Student: The target is the divalent-cation tolerance protein CutA: MEEGGNVTVLFTTVPDQETAVKIGEALVTESLAACCTIIPNVQSIYKWEGEVQHEAELLLMIKTTQVGYSELHDRLIELHPYGLPELLALPVPYGSEPYLEWIRESIR

The starting antibody Fv, numbered sequentially along each chain, is: VH: EVKLLESGGGLVKPGGSLKLSCTASGIAFSRYEMSWVRQIPEKRLEWVASIDDDGDTYYPDSVAGRFTISRDNVRNILYLQMSSLRSEDTALYYCARAVKFDYWGQGTLVTVSS VL: DIVMTQAAFSNPVTLGTSASISCRSTKSGSNPRNAPVLYWYLQKPGQSPQLLIYQNSLRASGVPNRFSSSGSGTDFTLRISRVEAEDVGVYYCAQRLEDLYTFGGGTKLEIK

Structure prediction before any mutation:
């Protein structure tokens, strides 16, 4: 129960739709994620080497579990085109239990 | 158990051609980028080719236009076709799984000599 | 062109003490899209290379936590605490940038 009970949402940003779909399909097909939601038309604003940068990107929201995170992380690094990709994980302490259970059952 | 096994090395004269093979087992071969890395007998490692899961290929300038990497995802075989060989291509050629090179074969020796 | 520079030899170390191996790149990081990614490998005598560190600082499976990598920009260090006899070999750094890979010349670790 505890090993499979902690649903986690992972966020990453990608440069284009083709990349988002490729990563999302791979993670779902390999049962590393239950679902990958693509959020288009985002802008990342950050400072790099003293200058503020503006990057048009897409946000990929990945639904998985804490138990599967390590393998998913390594696989995402292999697939991701950036050298230093955004990889942030947030726990999901509450949610619709049937939906949370579906996520857990979808992960290997 | 992951196994990568190279073959096809040998002695070749400058200007000649040679085709290397690497048989992979114990991995989902078609999912991964695969690479050839060579080691000059004195210790130096040099990356020479990669082919990703989409079939896109990458080469350093030292071999571009002379070497061609390819893959057979049905038989799980990685290939390196080498042409216009030079003495500086003499090396032990490894097959490895990219991008982190966590699995390597034992290597196959290519000697380019008059 | 990227060049990865390593000294060919480390100072010989006593078993149980720490060793450090340096690596310098001619190409520094750019924005997160184009940032170079650093790797470390160990090649023991008569063997193929084995992965130690990937993604700048992550230890590969089975690599003990006495191995660590630090540094940024162009200067990187592999540290080995409590050196053991099995750590003898040649340590290579490598950098991945824009789907191209470059290896350092290797640093031989010797035990006194």
């Amino acid at each position: 129960m505890e090993e499979g009970g902690n649903v986690t949402v992972l966020f990453t940003t990608v440069p284009d739709q083709e990349t988002a779909v490729k990563i999302g399909e791979a993670l779902v097909t390999e049962s590393l994620a239950a679902c990958c939601t693509i959020i288009p038309n985002v802008q990342s604003i950050y400072k790099w080497e003293g200058e503020v940068q503006h990057e048009a990107e897409l946000l990929l929201m990945i639904k998985t579990t804490q138990v599967g995170y390590s393998e998913l992380h390594d696989r995402l690094i292999e697939l991701h085109p950036y050298g230093l990709p955004e990889l942030l994980a947030l726990p999901v302490p509450y949610g619709s239990e049937p939906y949370l259970e579906w996520i857990r059952e979808s992960i290997r | 158990e992951v196994k990568l096994l190279e073959s096809g090395g040998g002695l070749v004269k400058p200007g000649g051609s040679l085709k290397l093979s690497c048989t992979a087992s114990g991995i989902a071969f078609s999912r991964y980028e695969m690479s050839w890395v060579r080691q000059i007998p004195e210790k130096r490692l040099e990356w020479v080719a990669s082919i990703d899961d989409d079939g896109d290929t990458y080469y350093p300038d030292s071999v571009a236009g002379r070497f061609t990497i390819s893959r057979d995802n049905v038989r799980n075989i990685l290939y390196l076709q080498m042409s216009s060989l030079r003495s500086e291509d003499t090396a032990l050629y490894y097959c490895a799984r990219a991008v982190k090179f966590d699995y390597w074969g034992q290597g196959t020796l290519v000697t380019v000599s008059s | 062109d990227i060049v990865m520079t390593q000294a060919a030899f480390s100072n010989p170390v006593t078993l149980g003490t720490s060793a450090s191996i340096s690596c310098r790149s001619t190409k520094s990081g750019s924005n997160p899209r184009n940032a170079p990614v650093l790797y470390w490998y160990l090649q023991k005598p008569g063997q193929s290379p084995q992965l130690l560190i990937y993604q700048n600082s992550l230890r590969a499976s089975g690599v003990p936590n006495r191995f660590s990598s630090s540094g940024s920009g162009t200067d990187f260090t592999l540290r080995i605490s409590r050196v053991e006899a099995e750590d003898v070999g040649v340590y290579y750094c490598a950098q991945r940038l824009e789907d191209l890979y470059t290896f350092g010349g290797g640093t031989k670790l010797e035990i006194k």

Tutor: Every structure and binding effect here is computed, not measured.

Student: The first mutant has light-chain Asn34Val and Ala35Pro, in CDR-L1. Asn34 has no steady target contact, while Ala35 rests on CutA's Leu84. What happens?

Tutor: It ranks far lower than the start, which we keep. No reliable pose emerges. Proline may distort the loop, but the two replacements aren't tested separately.

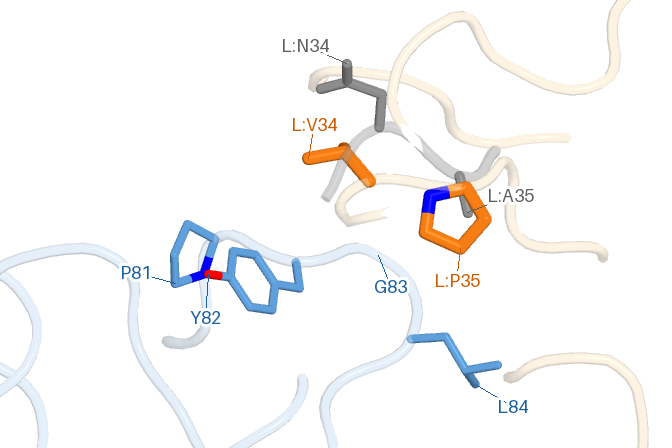
Light-chain Asn34Val and Ala35Pro near CutA's Gly83 and Leu84, with old side chains gray, new ones orange and target residues blue. Dashes in these pictures mark polar contacts in a single prediction; a bond that most other predictions lack is treated as absent in the text.

Student: What about heavy-chain Tyr32Phe with light-chain Pro32Phe and Leu58Ile? The tyrosine touches CutA's Glu78, and the leucine grazes His73 and Ile77. The proline lies against Tyr46 and Trp48, with backbone hydrogen bonds to Gly83 and Leu84.

Tutor: They are expected to hurt badly. The binder can't be placed confidently, so no contacts explain why.

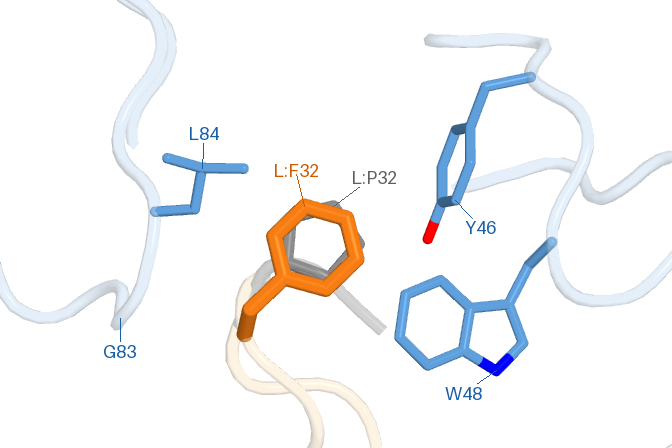
Light-chain Pro32Phe beside CutA's Tyr46, Trp48, Gly83 and Leu84.

Student: Next are light-chain Ser28His and Asn56Trp. Ser28 makes no lasting contact, and Asn56, in CDR-L2, just reaches CutA's Leu84.

Tutor: This mutant ranks higher and becomes the best design so far. His28 has no steady partner either, but Trp56 covers the target's Gly83 and Leu84. Its broad ring plausibly buries nonpolar surface, though the gain belongs to the pair.

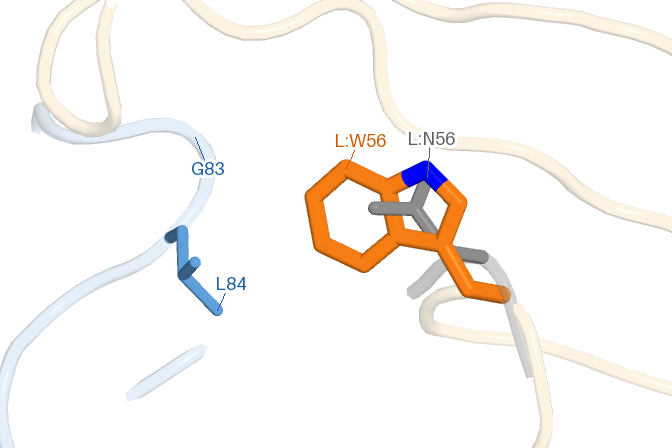
Light-chain Asn56Trp beside CutA's Gly83 and Leu84.

Student: On that background, how do heavy-chain Asp53Glu and Asp54Glu fare with light-chain Tyr54His? Both CDR-H2 aspartates form salt bridges with CutA's Lys22, and the framework tyrosine touches and hydrogen-bonds to Asp74.

Tutor: The mutant ranks much lower, with no trustworthy pose. Glutamate keeps the charge but adds length, and histidine lacks tyrosine's reach. Either might spoil the geometry.

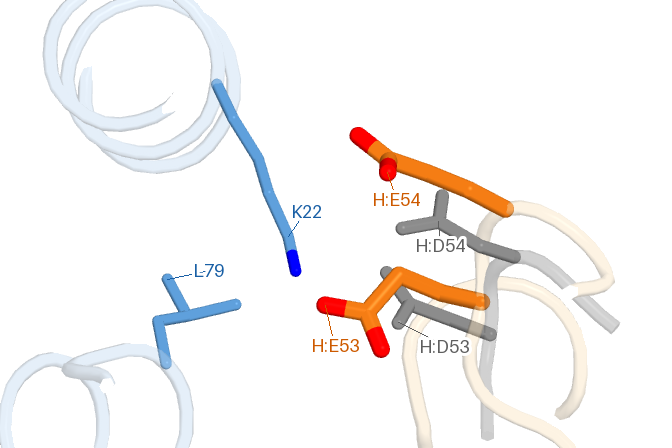
Heavy-chain Asp53Glu and Asp54Glu near CutA's Lys22 and Leu79.

Student: And light-chain Asn31Ser alone? Asn31 leans on CutA's Trp48.

Tutor: The ranking is about level, so Asn31 stays. Serine only brushes the target's Tyr46, Trp48 and Glu55, while light-chain Pro32 gains packing on Tyr46. The asparagine's contact seems dispensable.

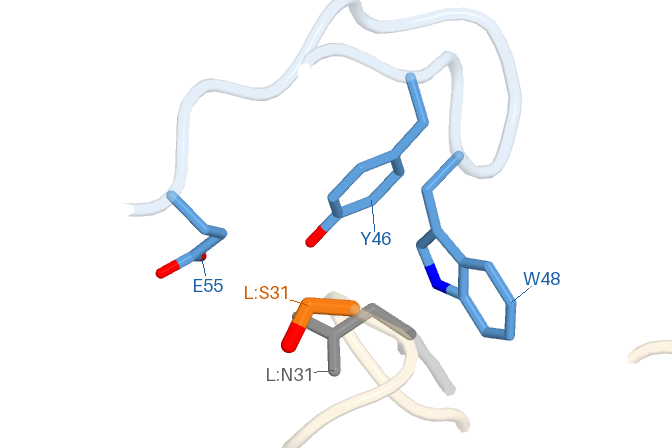
Light-chain Asn31Ser near CutA's Tyr46, Trp48 and Glu55.

Student: Take light-chain Ser30Asp, Pro32Ala and Leu58Asp. Ser30's backbone hydrogen-bonds to CutA's Trp48, Pro32's bonds to Gly83 and Leu84, and Leu58 skims His73.

Tutor: Together they are expected to hurt. Asp30 keeps its bond and Asp58 stays marginal. Ala32 meets the target's Tyr46 and Trp48 but loses the Gly83 bond. A looser loop or the added negative charge could be responsible.

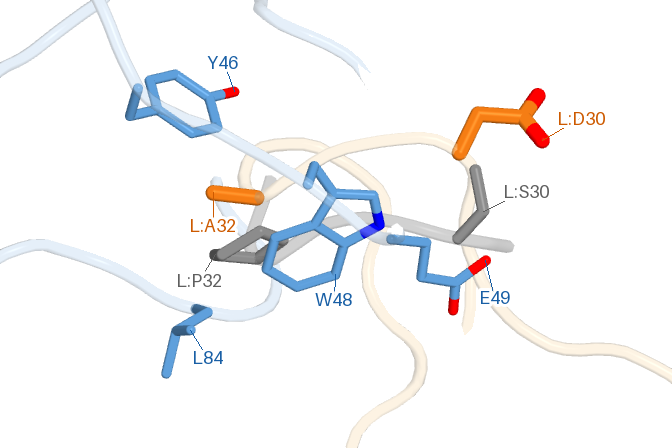
Light-chain Pro32Ala and Ser30Asp near CutA's Tyr46, Trp48, Glu49 and Leu84.

Student: Heavy-chain Glu33, in CDR-H1, has no stable contact with CutA. What does Glu33Thr do?

Tutor: It is expected to help, and we carry it forward. Thr33 has no stable contact either, though light-chain Pro32 gains packing on CutA's Tyr46, and light-chain Arg33 bonds to the backbone of CutA's Ala56. Those distant changes don't really explain it. Perhaps shedding a negative charge suits a site containing Asp74 and Glu78.

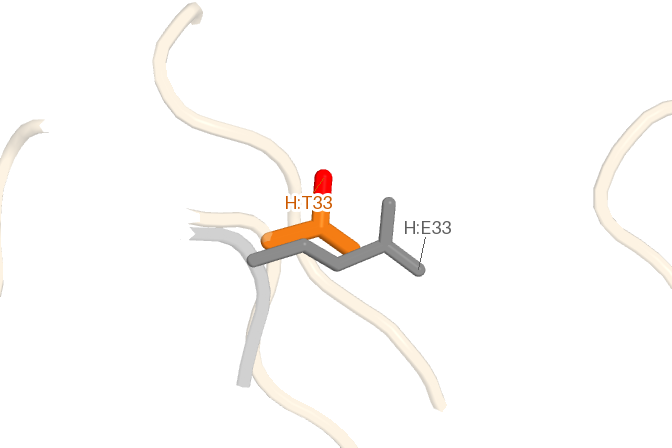
Heavy-chain Glu33Thr, with no target residue close enough to draw.

Student: What about light-chain Ser30Leu, where the serine's backbone bonds to CutA's Trp48?

Tutor: That ranks lower than the best design so far. The bond disappears, and leucine merely grazes the target's Trp48 and Leu84. A small polar residue may fit this loop better.

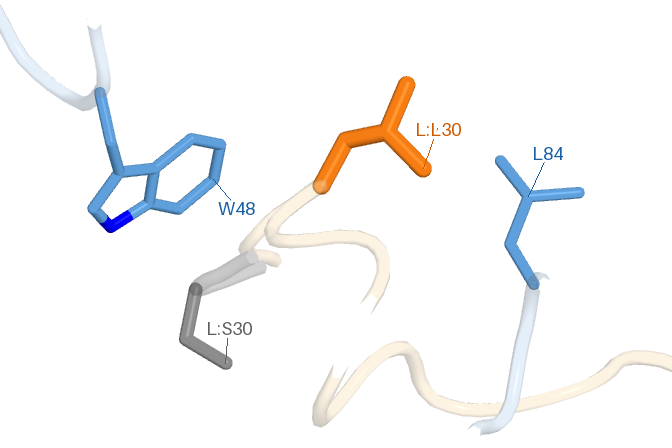
Light-chain Ser30Leu near CutA's Trp48 and Leu84, with the old binder overlaid on the new pose.

Student: Light-chain Gln55, in CDR-L2, touches CutA's Ile77 and hydrogen-bonds to Gly83's backbone. How does Gln55Tyr do?

Tutor: It is expected to hurt. Tyrosine spreads over the target's His73, Ile77 and Pro85 but drops the hydrogen bond. Extra packing apparently doesn't make up for glutamine's slimmer, polar fit.

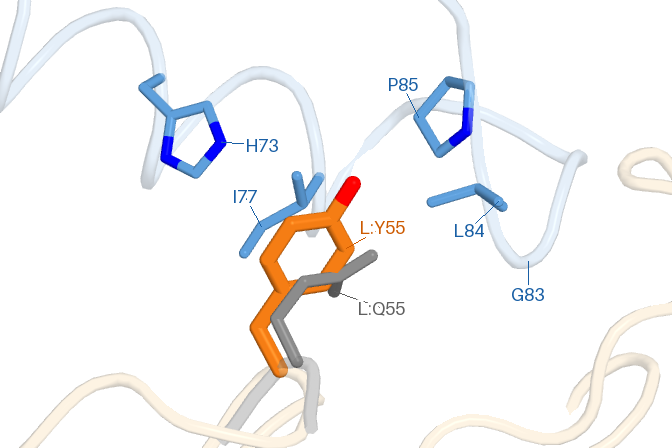
Light-chain Gln55Tyr among CutA's His73, Ile77, Gly83 and Pro85.

Student: Now light-chain Arg33Leu and Val37Ser. Arg33 forms a salt bridge with CutA's Glu55 and hydrogen bonds with Ala56, Tyr82 and Gly83. Val37 rests on Gly83.

Tutor: This mutant ranks far lower. Leu33 lies against the target's Tyr46, Glu55 and Tyr82 without any of those polar links, while Ser37 bonds to Gly83's backbone. Losing arginine's network is the likely cause, though it isn't isolated.

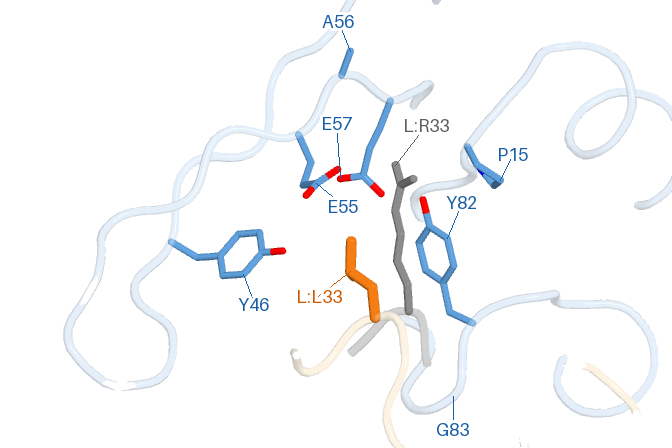
Light-chain Arg33Leu near CutA's Tyr46, Glu55, Ala56 and Tyr82.

Student: What of heavy-chain Tyr32Gly with light-chain Pro32Glu? The tyrosine contacts CutA's Glu78, and the proline sits against Tyr46 and Trp48.

Tutor: They are expected to hurt a great deal. Glycine loses the Glu78 contact. Glutamate keeps proline's packing and backbone bonds but approaches the target's Glu57, so lost contact and charge repulsion may both contribute.

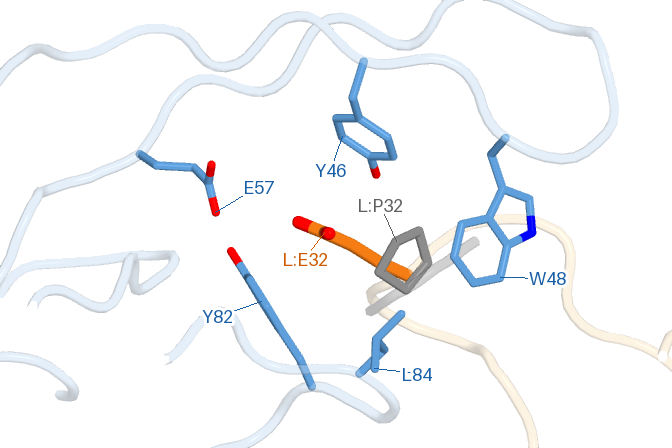
Light-chain Pro32Glu near CutA's Tyr46, Trp48 and Glu57.

Student: And light-chain Pro32Trp by itself, against those same two aromatic rings?

Tutor: It ranks lower. Tryptophan reaches CutA's Tyr46, Trp48, Tyr82 and Leu84, but its backbone bond to Gly83 goes, as does light-chain Arg33's bond to Ala56. Such a bulky ring probably displaces the loop.

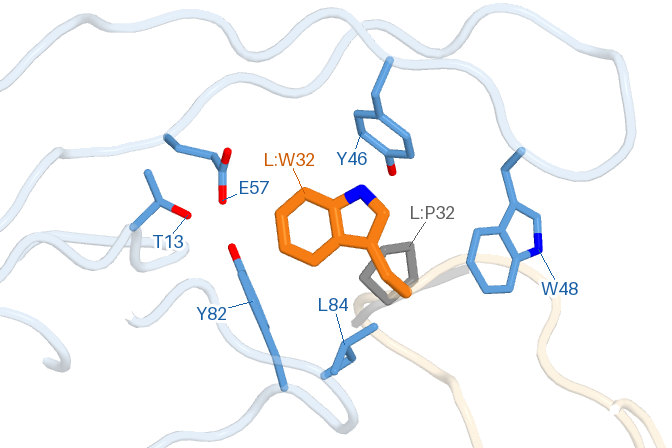
Light-chain Pro32Trp among CutA's Tyr46, Trp48, Tyr82 and Leu84.

Student: Consider heavy-chain Val99Lys with light-chain Ser30Asn and Gln55Trp. Val99, in CDR-H3, touches CutA's Ile77 and Glu78. Ser30 bonds to Trp48, and Gln55 to Gly83.

Tutor: The combination is expected to hurt. Lys99 hydrogen-bonds to the target's Glu78 and His80, and Trp55 packs widely while keeping the Gly83 bond. However, Asn30 loses its bond to Trp48, and light-chain Pro32 slips off that ring, which may outweigh the gains.

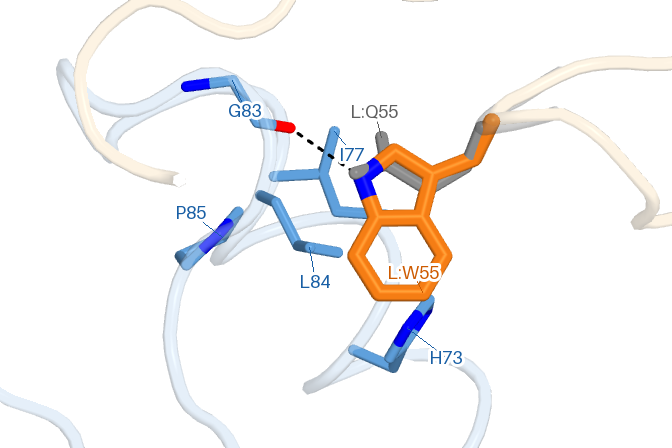
Light-chain Gln55Trp among CutA's His73, Ile77, Gly83, Leu84 and Pro85.

Student: What if light-chain Ser30Leu comes with Leu58Asn? Ser30 has that Trp48 bond, and Leu58, in CDR-L2, lightly touches CutA's His73 and Ile77.

Tutor: The pair ranks much lower. This time Leu30 retains the bond, so losing it can't be the whole story at that position. Asn58 only skims His73, and heavy-chain Arg31 nears the target's similarly charged Arg75. The contacts don't account for so large a drop.

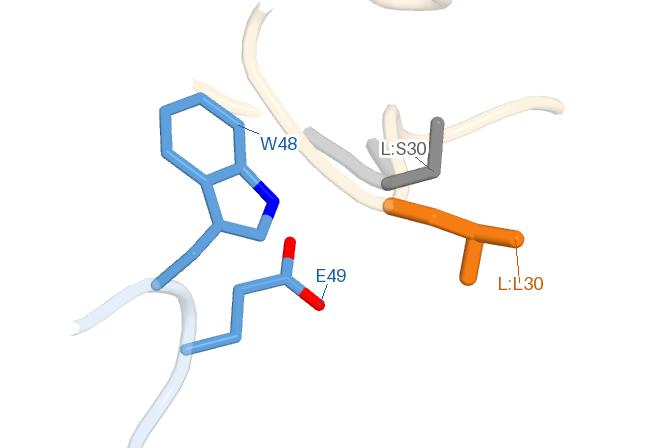
Light-chain Ser30Leu beside CutA's Trp48 and Glu49.

Student: How about heavy-chain Thr57Ile and Phe101Met with light-chain Pro32Leu? Neither heavy-chain residue contacts CutA consistently. Pro32 meets Tyr46 and Trp48 and bonds to Gly83 and Leu84.

Tutor: This mutant ranks higher, and all three replacements are kept. Leu32 gives up those backbone bonds but nestles against the target's Tyr46, Trp48 and Leu84. Heavy-chain Thr33 gains a backbone bond to Glu78, and heavy-chain Arg31 packs against Arg75 despite their like charges. Leucine may fill the hydrophobic patch without an aromatic ring's bulk, although the heavy-chain replacements could contribute indirectly.

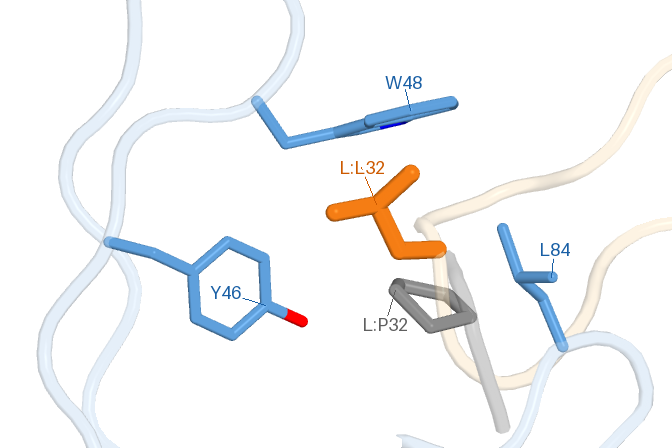
Light-chain Pro32Leu beside CutA's Tyr46, Trp48 and Leu84.

Student: And light-chain Ser30Asp, Arg33Ala and Leu58Tyr? Ser30 bonds to CutA's Trp48, Arg33 engages Glu55, Tyr82 and Gly83, and Leu58 brushes His73 and Ile77.

Tutor: They are expected to hurt. Tyr58 settles against His73, but Asp30 loses its bond. Ala33 still contacts Tyr82 and Gly83, yet lacks the Glu55 salt bridge and the Tyr82 hydrogen bond, again suggesting that arginine matters.

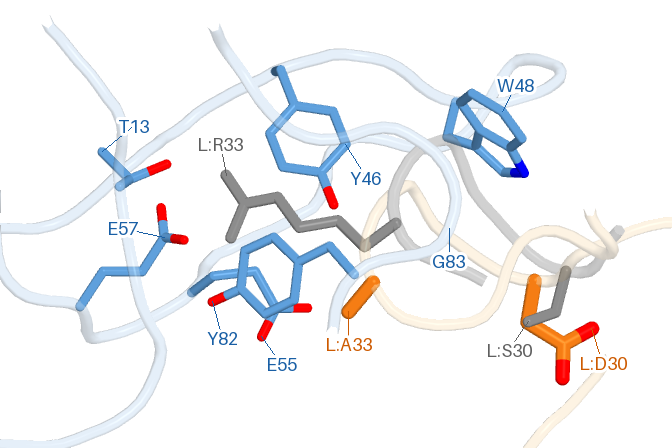
Light-chain Arg33Ala and Ser30Asp near CutA's Trp48, Glu55, Tyr82 and Gly83.

Student: Which design is best overall?

Tutor: The one with heavy-chain Glu33Thr, Thr57Ile and Phe101Met, and light-chain Ser28His, Pro32Leu and Asn56Trp. It ranks far higher than the start. In its confidently predicted interface, light-chain His28 also hydrogen-bonds to CutA's Glu49.

Its sequence is: VH: EVKLLESGGGLVKPGGSLKLSCTASGIAFSRYTMSWVRQIPEKRLEWVASIDDDGDIYYPDSVAGRFTISRDNVRNILYLQMSSLRSEDTALYYCARAVKMDYWGQGTLVTVSS VL: DIVMTQAAFSNPVTLGTSASISCRSTKHGSNLRNAPVLYWYLQKPGQSPQLLIYQWSLRASGVPNRFSSSGSGTDFTLRISRVEAEDVGVYYCAQRLEDLYTFGGGTKLEIK

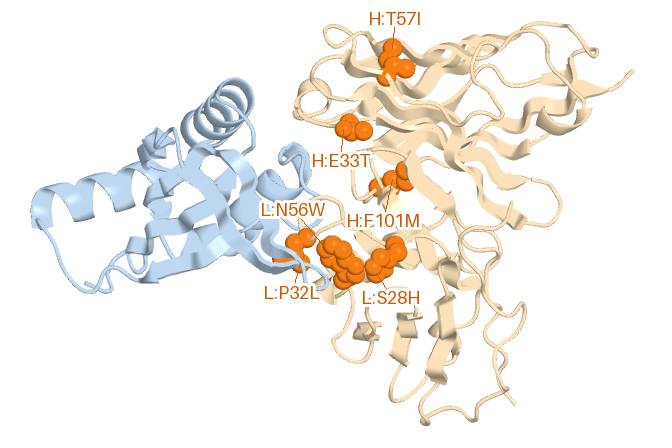
The final complex, with CutA pale blue, the binder pale orange and side chains that differ from the start as orange spheres.

Student: So what does CutA want from a binder?

Tutor: In the light chain, the predictions favor a medium-sized hydrophobic residue at 32, against CutA's Tyr46, Trp48 and Leu84, and arginine at 33 for Glu55 and Tyr82. They also favor a small serine at 30, with glutamine at 55 and tryptophan at 56 around the target's Gly83.

In the heavy chain, they favor neutral threonine over glutamate at 33. The best model also retains heavy-chain salt bridges from Arg31 to CutA's Glu30, from Asp53 and Asp54 to its Lys22, and from Lys100 to its Asp74, with Tyr32 and Val99 against its Glu78.

They argue against tryptophan at light-chain 32, tyrosine at 55 and leucine at 30. Less certainly, because those replacements came with others, they disfavor acids at light-chain 30 or 32 and removing light-chain Arg33. Here, a side chain that touches more of the target is not necessarily predicted to bind better.